# Reading a minibinder's interface with a Nocardia DUF2744 protein

The starting design is a 65-residue minibinder whose two helices lie against a DUF2744 domain-containing protein from Nocardia.

Target: MTFWSIDSIDPADPEQRFLPALQAIPIMGRTPIIFPEPIARAISKHLTEAGCPPMDASLAVKKFQRPYRGEQTVFNPAGQWVDIDAPEPEPVVIQDPAAMTVREREAQVERLRYLGYRINDPEPATPTAKVVDTLDTPPRFDPAAHSVREVNTYLRELGEDDPLERRRVLHAERQGKGRNGILKRHQKEGA

Starting design: SLEEDEEELRFLARFIRFIIRWRERAVRRGESEELVEAIAQFAENQATIYTNFRAEYLRERARQQ

Predicted starting complex, target first:
Amino acid sequence: MTFWSIDSIDPADPEQRFLPALQAIPIMGRTPIIFPEPIARAISKHLTEAGCPPMDASLAVKKFQRPYRGEQTVFNPAGQWVDIDAPEPEPVVIQDPAAMTVREREAQVERLRYLGYRINDPEPATPTAKVVDTLDTPPRFDPAAHSVREVNTYLRELGEDDPLERRRVLHAERQGKGRNGILKRHQKEGA
Amino acid sequence: SLEEDEEELRFLARFIRFIIRWRERAVRRGESEELVEAIAQFAENQATIYTNFRAEYLRERARQQ
């Protein structure tokens, strides 16, 4: 995740001039828009060509707070816009994992996997085309309720069209019965 | 509230589908590889937020049942 500040951009470049203002823009309460840099650069150039003056800190009422300077929330891995007078959070101290409880370590592993870090798993695939909006859908396929053959058939039929569902089923199997006939068969060596 | 969270999740899912369709149109129009990849990264950025938000919403909904 790239973060932009006055110190990290060239303010004379129209494509960079407004990047600090374009990061993590809230669109519905706490849900931010995370523009990739090429799109943010195009917006910055457009604002410049439309005559927007350079950013002026003396007029600012909000500032961008990086996630490393405060507690992470499910909505704030990209950072957040806070009141200009908000106190700076205490520095994040990286805890020794050996001093963490098992539950604390499990939570950190989940957060690192969410960010794309490889922890006993292959690198995540491309963006899913199957981000669904059916929140009231009945419970999905539960591998613990099915034989090894049934689970392998379900996973084969999913193919590469639904990588989130494939990952969900394999995770549920690891957390449940952990059957090698499923886990070894779908273990990816490098891809 | 759960109702407000559900509405935000539905909006985000529709927004992600819009971004994915935008990428498909950019490919068909022969837009630059840089732009096509930027749009794909945009979809992944929002999908990551959606996945975590949805997981939290479902845990909270189950807790209140």

The first helix sets F11, L12, F15 and W22 against target M28, T31, I33 and I39, respectively, while D5 forms a salt bridge with target R30. The second follows the target's P32–P36 loop, hydrogen-bonding to its backbone through N45 and Q46, and extends to target V74 and F75.

All structures and mutation effects here are inferred by computation, not measured. Each variant is built on and compared with the template, the best design so far. Mutations always refer to the binder.

## E34->D + A38->G

What is the predicted consequence for binding? Decline.

In the template, E34 has no steady contact, while A38 rests on target P38 and I39. The variant cannot be placed confidently. Glycine removes a methyl group and aspartate, like glycine, favors helices less, so either could contribute.

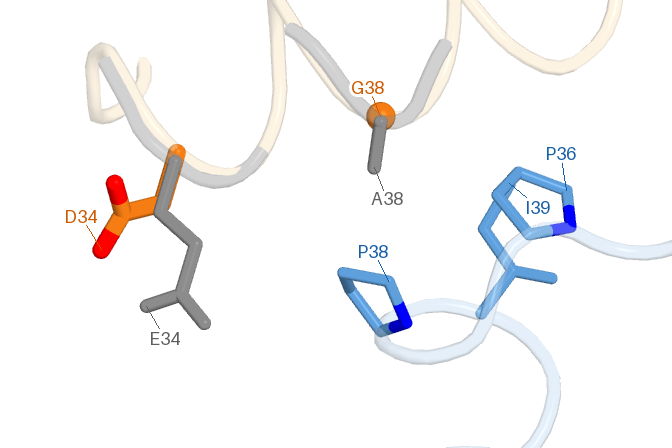
A38->G and E34->D near target P36, P38 and I39, with old side chains gray, new ones orange and target residues blue. The close-ups each come from a single predicted structure, whose polar contacts are dashed; the text follows the consensus of the predictions, so the two can differ.

## A38->Y + F53->V

Is the predicted effect on affinity enhancing, neutral or detrimental? Strongly detrimental.

No reliable pose emerges. Tyrosine may be too large for alanine's place against target P38 and I39, and valine may fall short of target F75, which F53 touches.

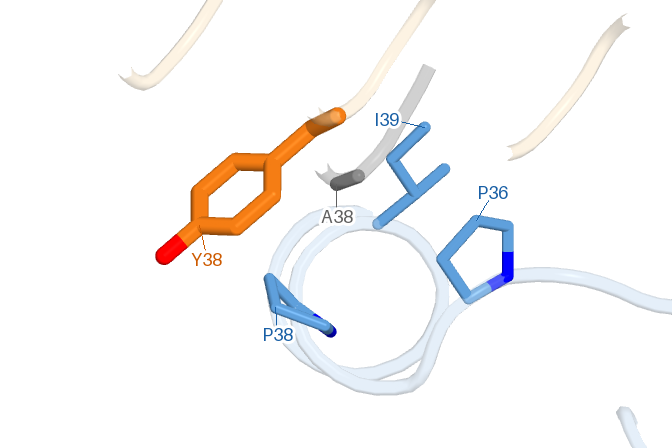
A38->Y near target P36, P38 and I39.

## L9->Y + N45->V

Is this variant a stronger or weaker predicted binder than the template? Much weaker.

Its placement is uncertain. L9 has no steady contact here, but N45 lies against target I34 and hydrogen-bonds to its backbone. Valine's side chain cannot make that bond, which makes it the likelier cause.

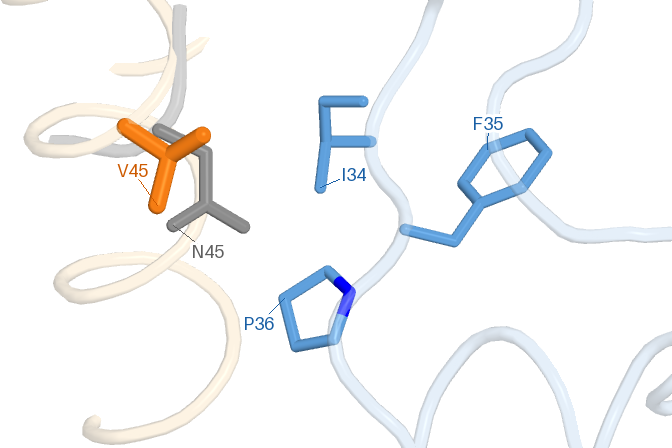
N45->V, laid onto the template's pose, near target I34, F35 and P36.

## E6->Y + F42->L

Does this pair compromise predicted binding? No, it improves it, and the variant becomes the template.

Position 6 has no steady contact before or after. F42 spans target I33 through P36 and I39, whereas leucine touches just F35 and P36. Binder E34 also gains contact with target P38. A smaller hydrophobic residue may let the helix settle better, though neither mutation is tested alone.

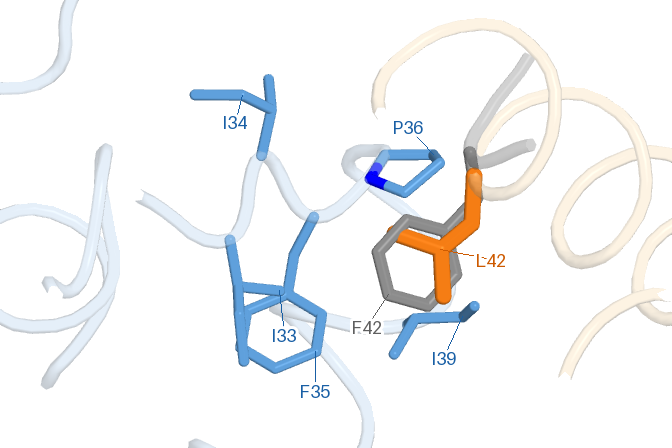
F42->L beside target I33–P36 and I39.

## Q41->R + F53->Y

Does predicted binding go up, go down or stay flat? Down.

Arginine keeps glutamine's contact with target P36. Tyrosine keeps target F75 and adds V74 as the pose shifts. The contacts do not explain the decline, though the added charge or hydroxyl may suit these nonpolar partners poorly.

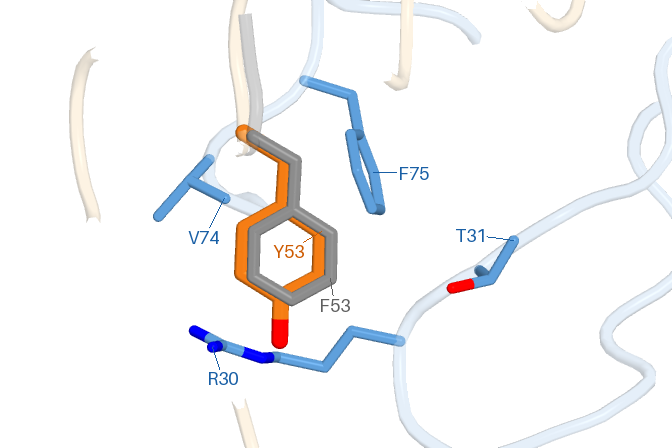
F53->Y near target R30, T31, V74 and F75.

## I20->Y + R23->H + A43->V

Where should this variant rank against the template in predicted binding? Above it, so all three mutations carry forward.

None of the original residues has a steady contact. In the shifted pose, Y20 reaches target A129, while H23 and V43 remain without partners. The longer aromatic side chain may help, but so may indirect effects of the other two.

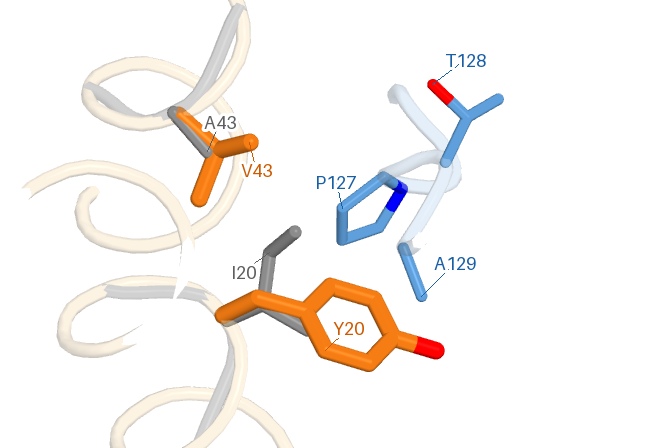
I20->Y and A43->V near target P127, T128 and A129, with the old binder laid onto the new pose.

## I16->K + I49->M

In brief, what is the expected consequence for binding? A steep decline.

The variant has no dependable pose. I49 sits against target P32, and flexible methionine may fit there less snugly. I16 has no steady target contact, but a charge in its place could disturb the binder's own packing.

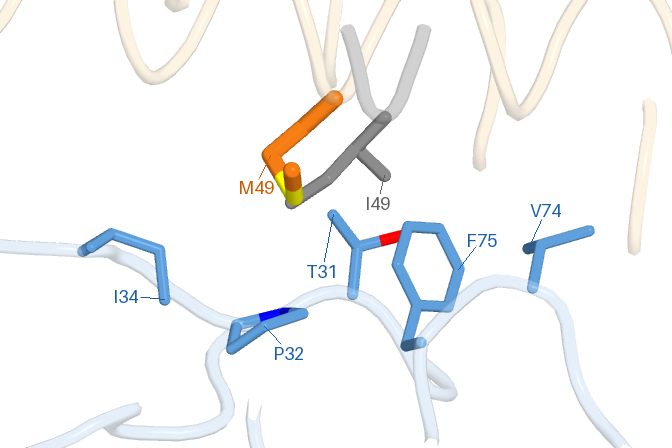
I49->M near target T31, P32, I34, V74 and F75.

## E8->M + E37->F

How would you classify the modelled effect on affinity? Highly detrimental.

In this template, E8 forms a salt bridge with target R30. Methionine trades it for contact with target T31, the pose moves, and binder L12 loses target M28. Position 37 has no steady partner either way, so the lost charge pairing is the more plausible explanation.

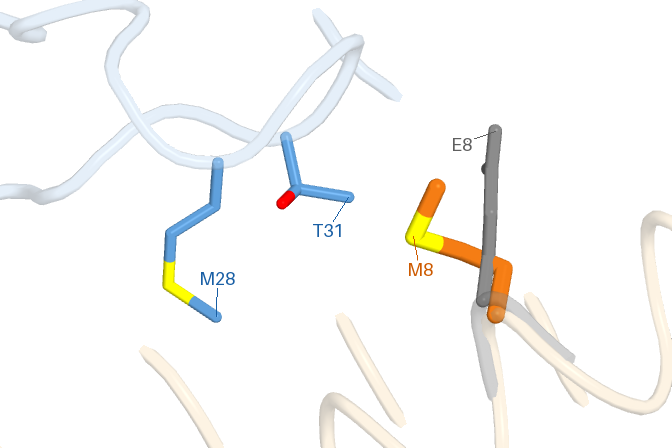
E8->M near target M28 and T31, with the old binder laid onto the new pose.

## E8->D + Y20->F + V43->T

Should we expect stronger or weaker binding than the template's? Far weaker.

Aspartate keeps the charge but loses the bridge to target R30, only grazing target T31. F20 loses target A129, and position 43 still has no steady contact. As the pose shifts, binder L12 and N52 lose target M28 and V74, respectively. Reach appears to matter alongside charge at position 8, although the mutations are not separated.

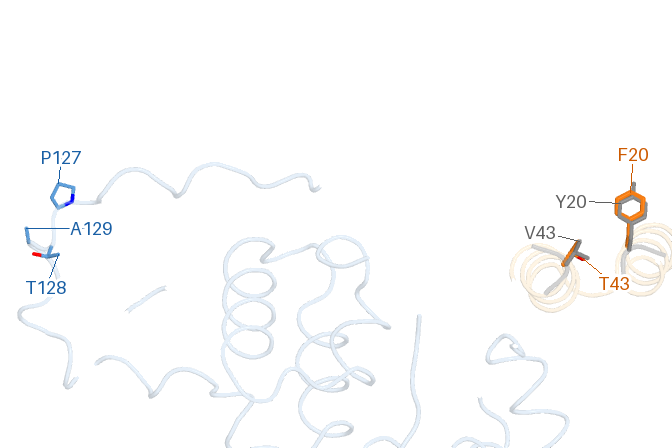
Y20->F and V43->T near target P127, T128 and A129.

## A38->I + N45->E + F53->I

Is predicted binding compromised? Yes, severely.

No pose is convincing. Isoleucine adds bulk against target P38 and I39 at position 38 and removes the ring facing target F75 at position 53. Glutamate, unlike N45, cannot donate a side-chain hydrogen bond to the backbone of target I34. Any of these could be responsible.

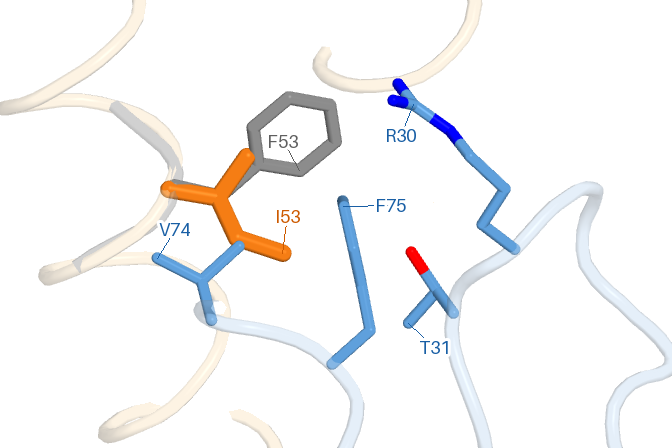
F53->I, laid onto the template's pose, near target R30, T31, V74 and F75.

## L35->W + A47->T

Up, down or flat: where does modelled binding go? Up, making this the new template.

L35 has no steady contact, but tryptophan reaches target I39 and A42. T47 gives up alanine's contact with target V131. The pose adjusts, and binder E8 gains a hydrogen bond to the backbone of target R30. Covering a nonpolar helical patch with a broad ring plausibly helps, though T47 may contribute.

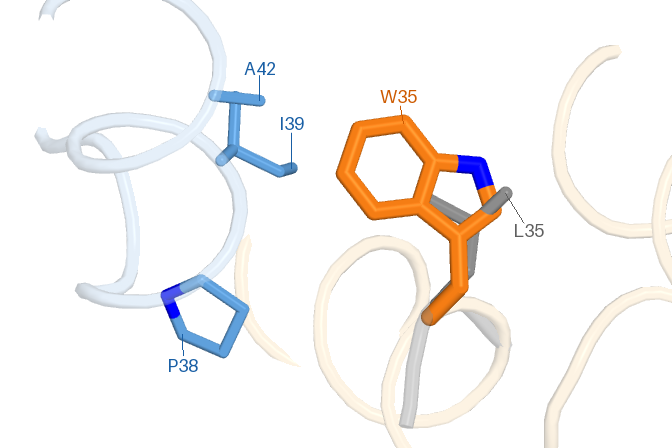
L35->W near target P38, I39 and A42, with the old binder laid onto the new pose.

## E8->K + Q41->R + F53->W

How does this variant rank against the template in predicted binding? Far below it.

K8 loses both the salt bridge and the hydrogen bond to target R30, merely brushing target M28. R41 retains target P36, while W53 keeps target F75 but exchanges V74 for T31. In the altered pose, binder D5 also loses target R30, and binder F15 loses target M28. Repulsion between lysine and the target's arginine is one likely factor.

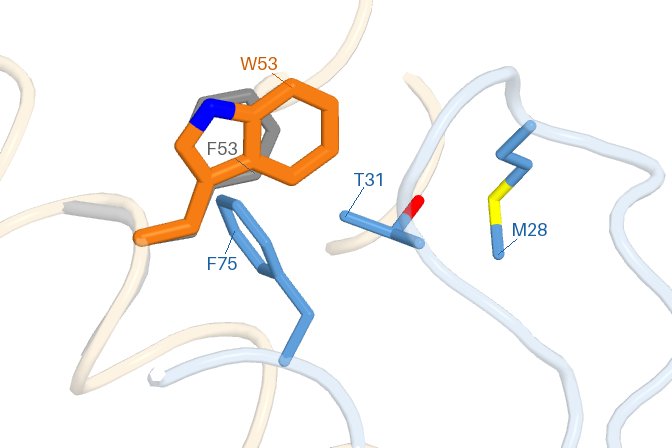
F53->W near target M28, T31 and F75, with the old binder laid onto the new pose.

## L12->T + Q46->Y

What happens to predicted binding? It drops sharply.

The variant cannot be positioned reliably. Threonine offers less nonpolar surface than L12 does to target M28 and T31. Tyrosine probably cannot reproduce Q46's hydrogen bonds to the backbone of target P32 and I34.

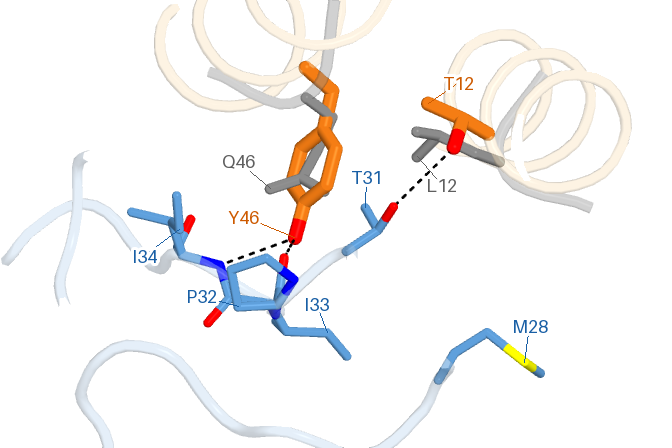
Q46->Y and L12->T near target M28 and T31–I34.

## E44->D + R54->L

Is this pair expected to enhance affinity, harm it or be neutral? Roughly neutral, and the template stays.

E44's glancing touch on target H171 and R54's contact with target L135 both disappear. As the pose shifts, binder F11 and F15 gain target I27. Binder E8 gains target M28 while F15 loses it, and E8's hydrogen bond to the backbone of target R30 breaks. These changes may offset one another.

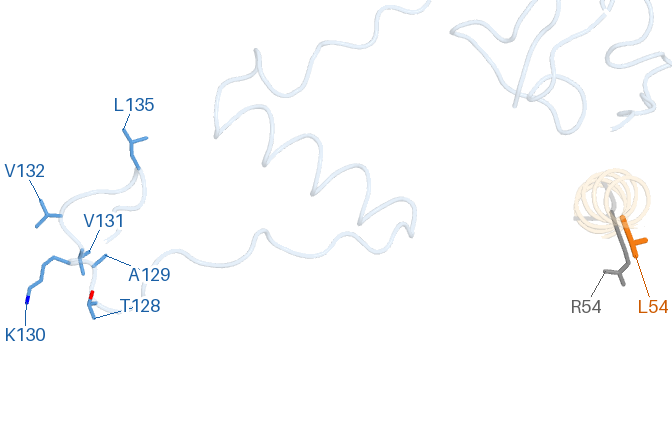
R54->L near target T128–V132 and L135.

## Y6->N + A38->M

Is the predicted binding stronger or weaker? Considerably weaker.

No trustworthy pose results. In this template Y6 touches target L135, which small, polar asparagine would cover poorly. Methionine may crowd target P38 and I39, as other large replacements for A38 might.

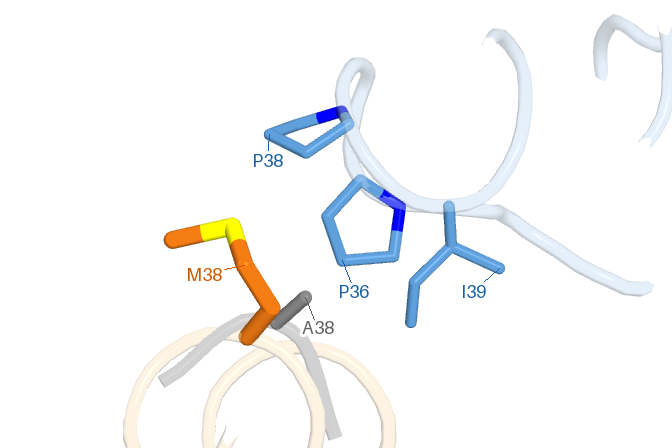
A38->M near target P36, P38 and I39.

## W35->P + E56->F + R61->W

Do these mutations compromise modelled binding? Yes.

Proline loses tryptophan's contacts with target I39 and A42 and may distort the helix. F56 touches target V74 just as glutamate does, and position 61 remains without a steady partner. The pose shifts, binder W22 and E34 lose target I39 and P38, respectively, and binder E8 loses its hydrogen bond to the backbone of target R30.

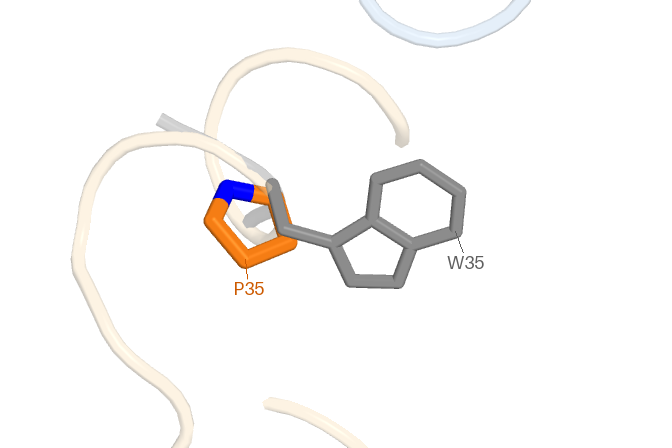
W35->P, with the old binder laid onto the new pose and no target residue close enough to draw.

## R10->H + Q46->E + A55->V

Is predicted binding up, down or flat? Down.

Positions 10 and 55 have no steady contacts before or after. E46 keeps the hydrogen bond to the backbone of target I34 but loses the one to P32, consistent with replacing glutamine's donor group. Binder I49 and F53 gain target T31 in the shifted pose, apparently without compensating.

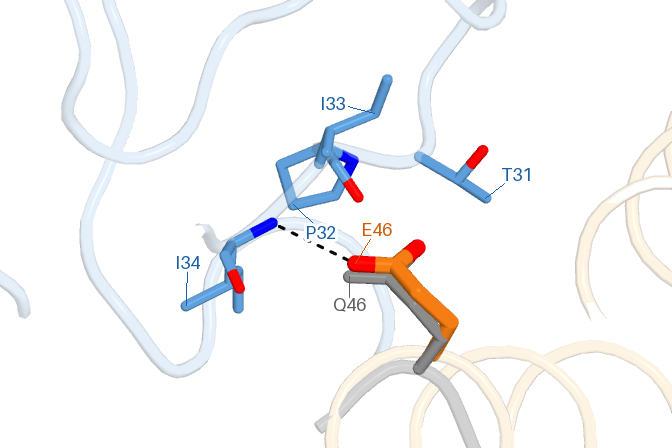
Q46->E beside target T31, P32, I33 and I34.

## The resulting design

The best design carries E6->Y + I20->Y + R23->H + L35->W + F42->L + A43->V + A47->T. Its interface is confidently modelled, and its predicted binding is far better than the starting design's.

Final design: SLEEDYEELRFLARFIRFIYRWHERAVRRGESEEWVEAIAQLVENQTTIYTNFRAEYLRERARQQ

Contacts change with the pose: here binder L42 touches target I39, Y6 and L9 touch target L135, and Y20 no longer holds target A129.

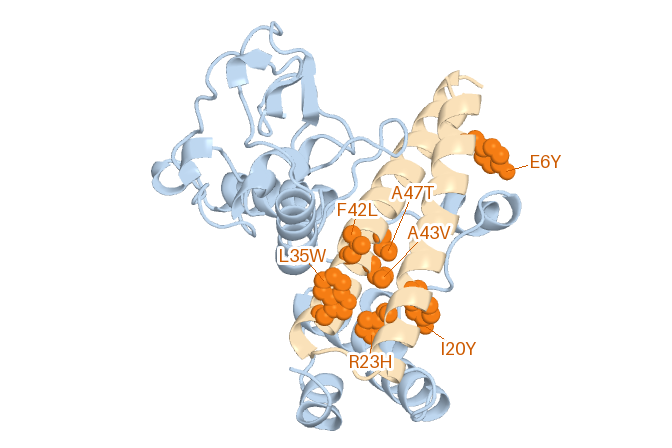
The whole final complex, with the target pale blue, the binder pale orange and side chains that differ from the start as orange spheres.

## What this target wants

Since every variant combines mutations, preferences at individual positions are inferences. The predictions favor a binder that follows the target's M28–P36 loop with both polar and nonpolar contacts. Acidic D5 and a full-length glutamate at position 8 pair with target R30, and the amides of N45 and Q46 bond to the loop's backbone. Hydrophobic F11, L12, F15, L42 and I49 cover the loop's side chains.

Against the target's P38–A42 helix, the predictions favor alanine at binder position 38, with broad aromatics at 22 and 35 nearby. Against target V74 and F75, phenylalanine at 53 fares better than the variants with smaller or larger replacements.

The predictions disfavor shortening, neutralizing or reversing the charge of E8, replacing the amides at 45 and 46, putting glycine or bulk at 38, and placing proline at 35. Variants with arginine at 41 also fare worse, while the peripheral positions 44 and 54 appear more tolerant.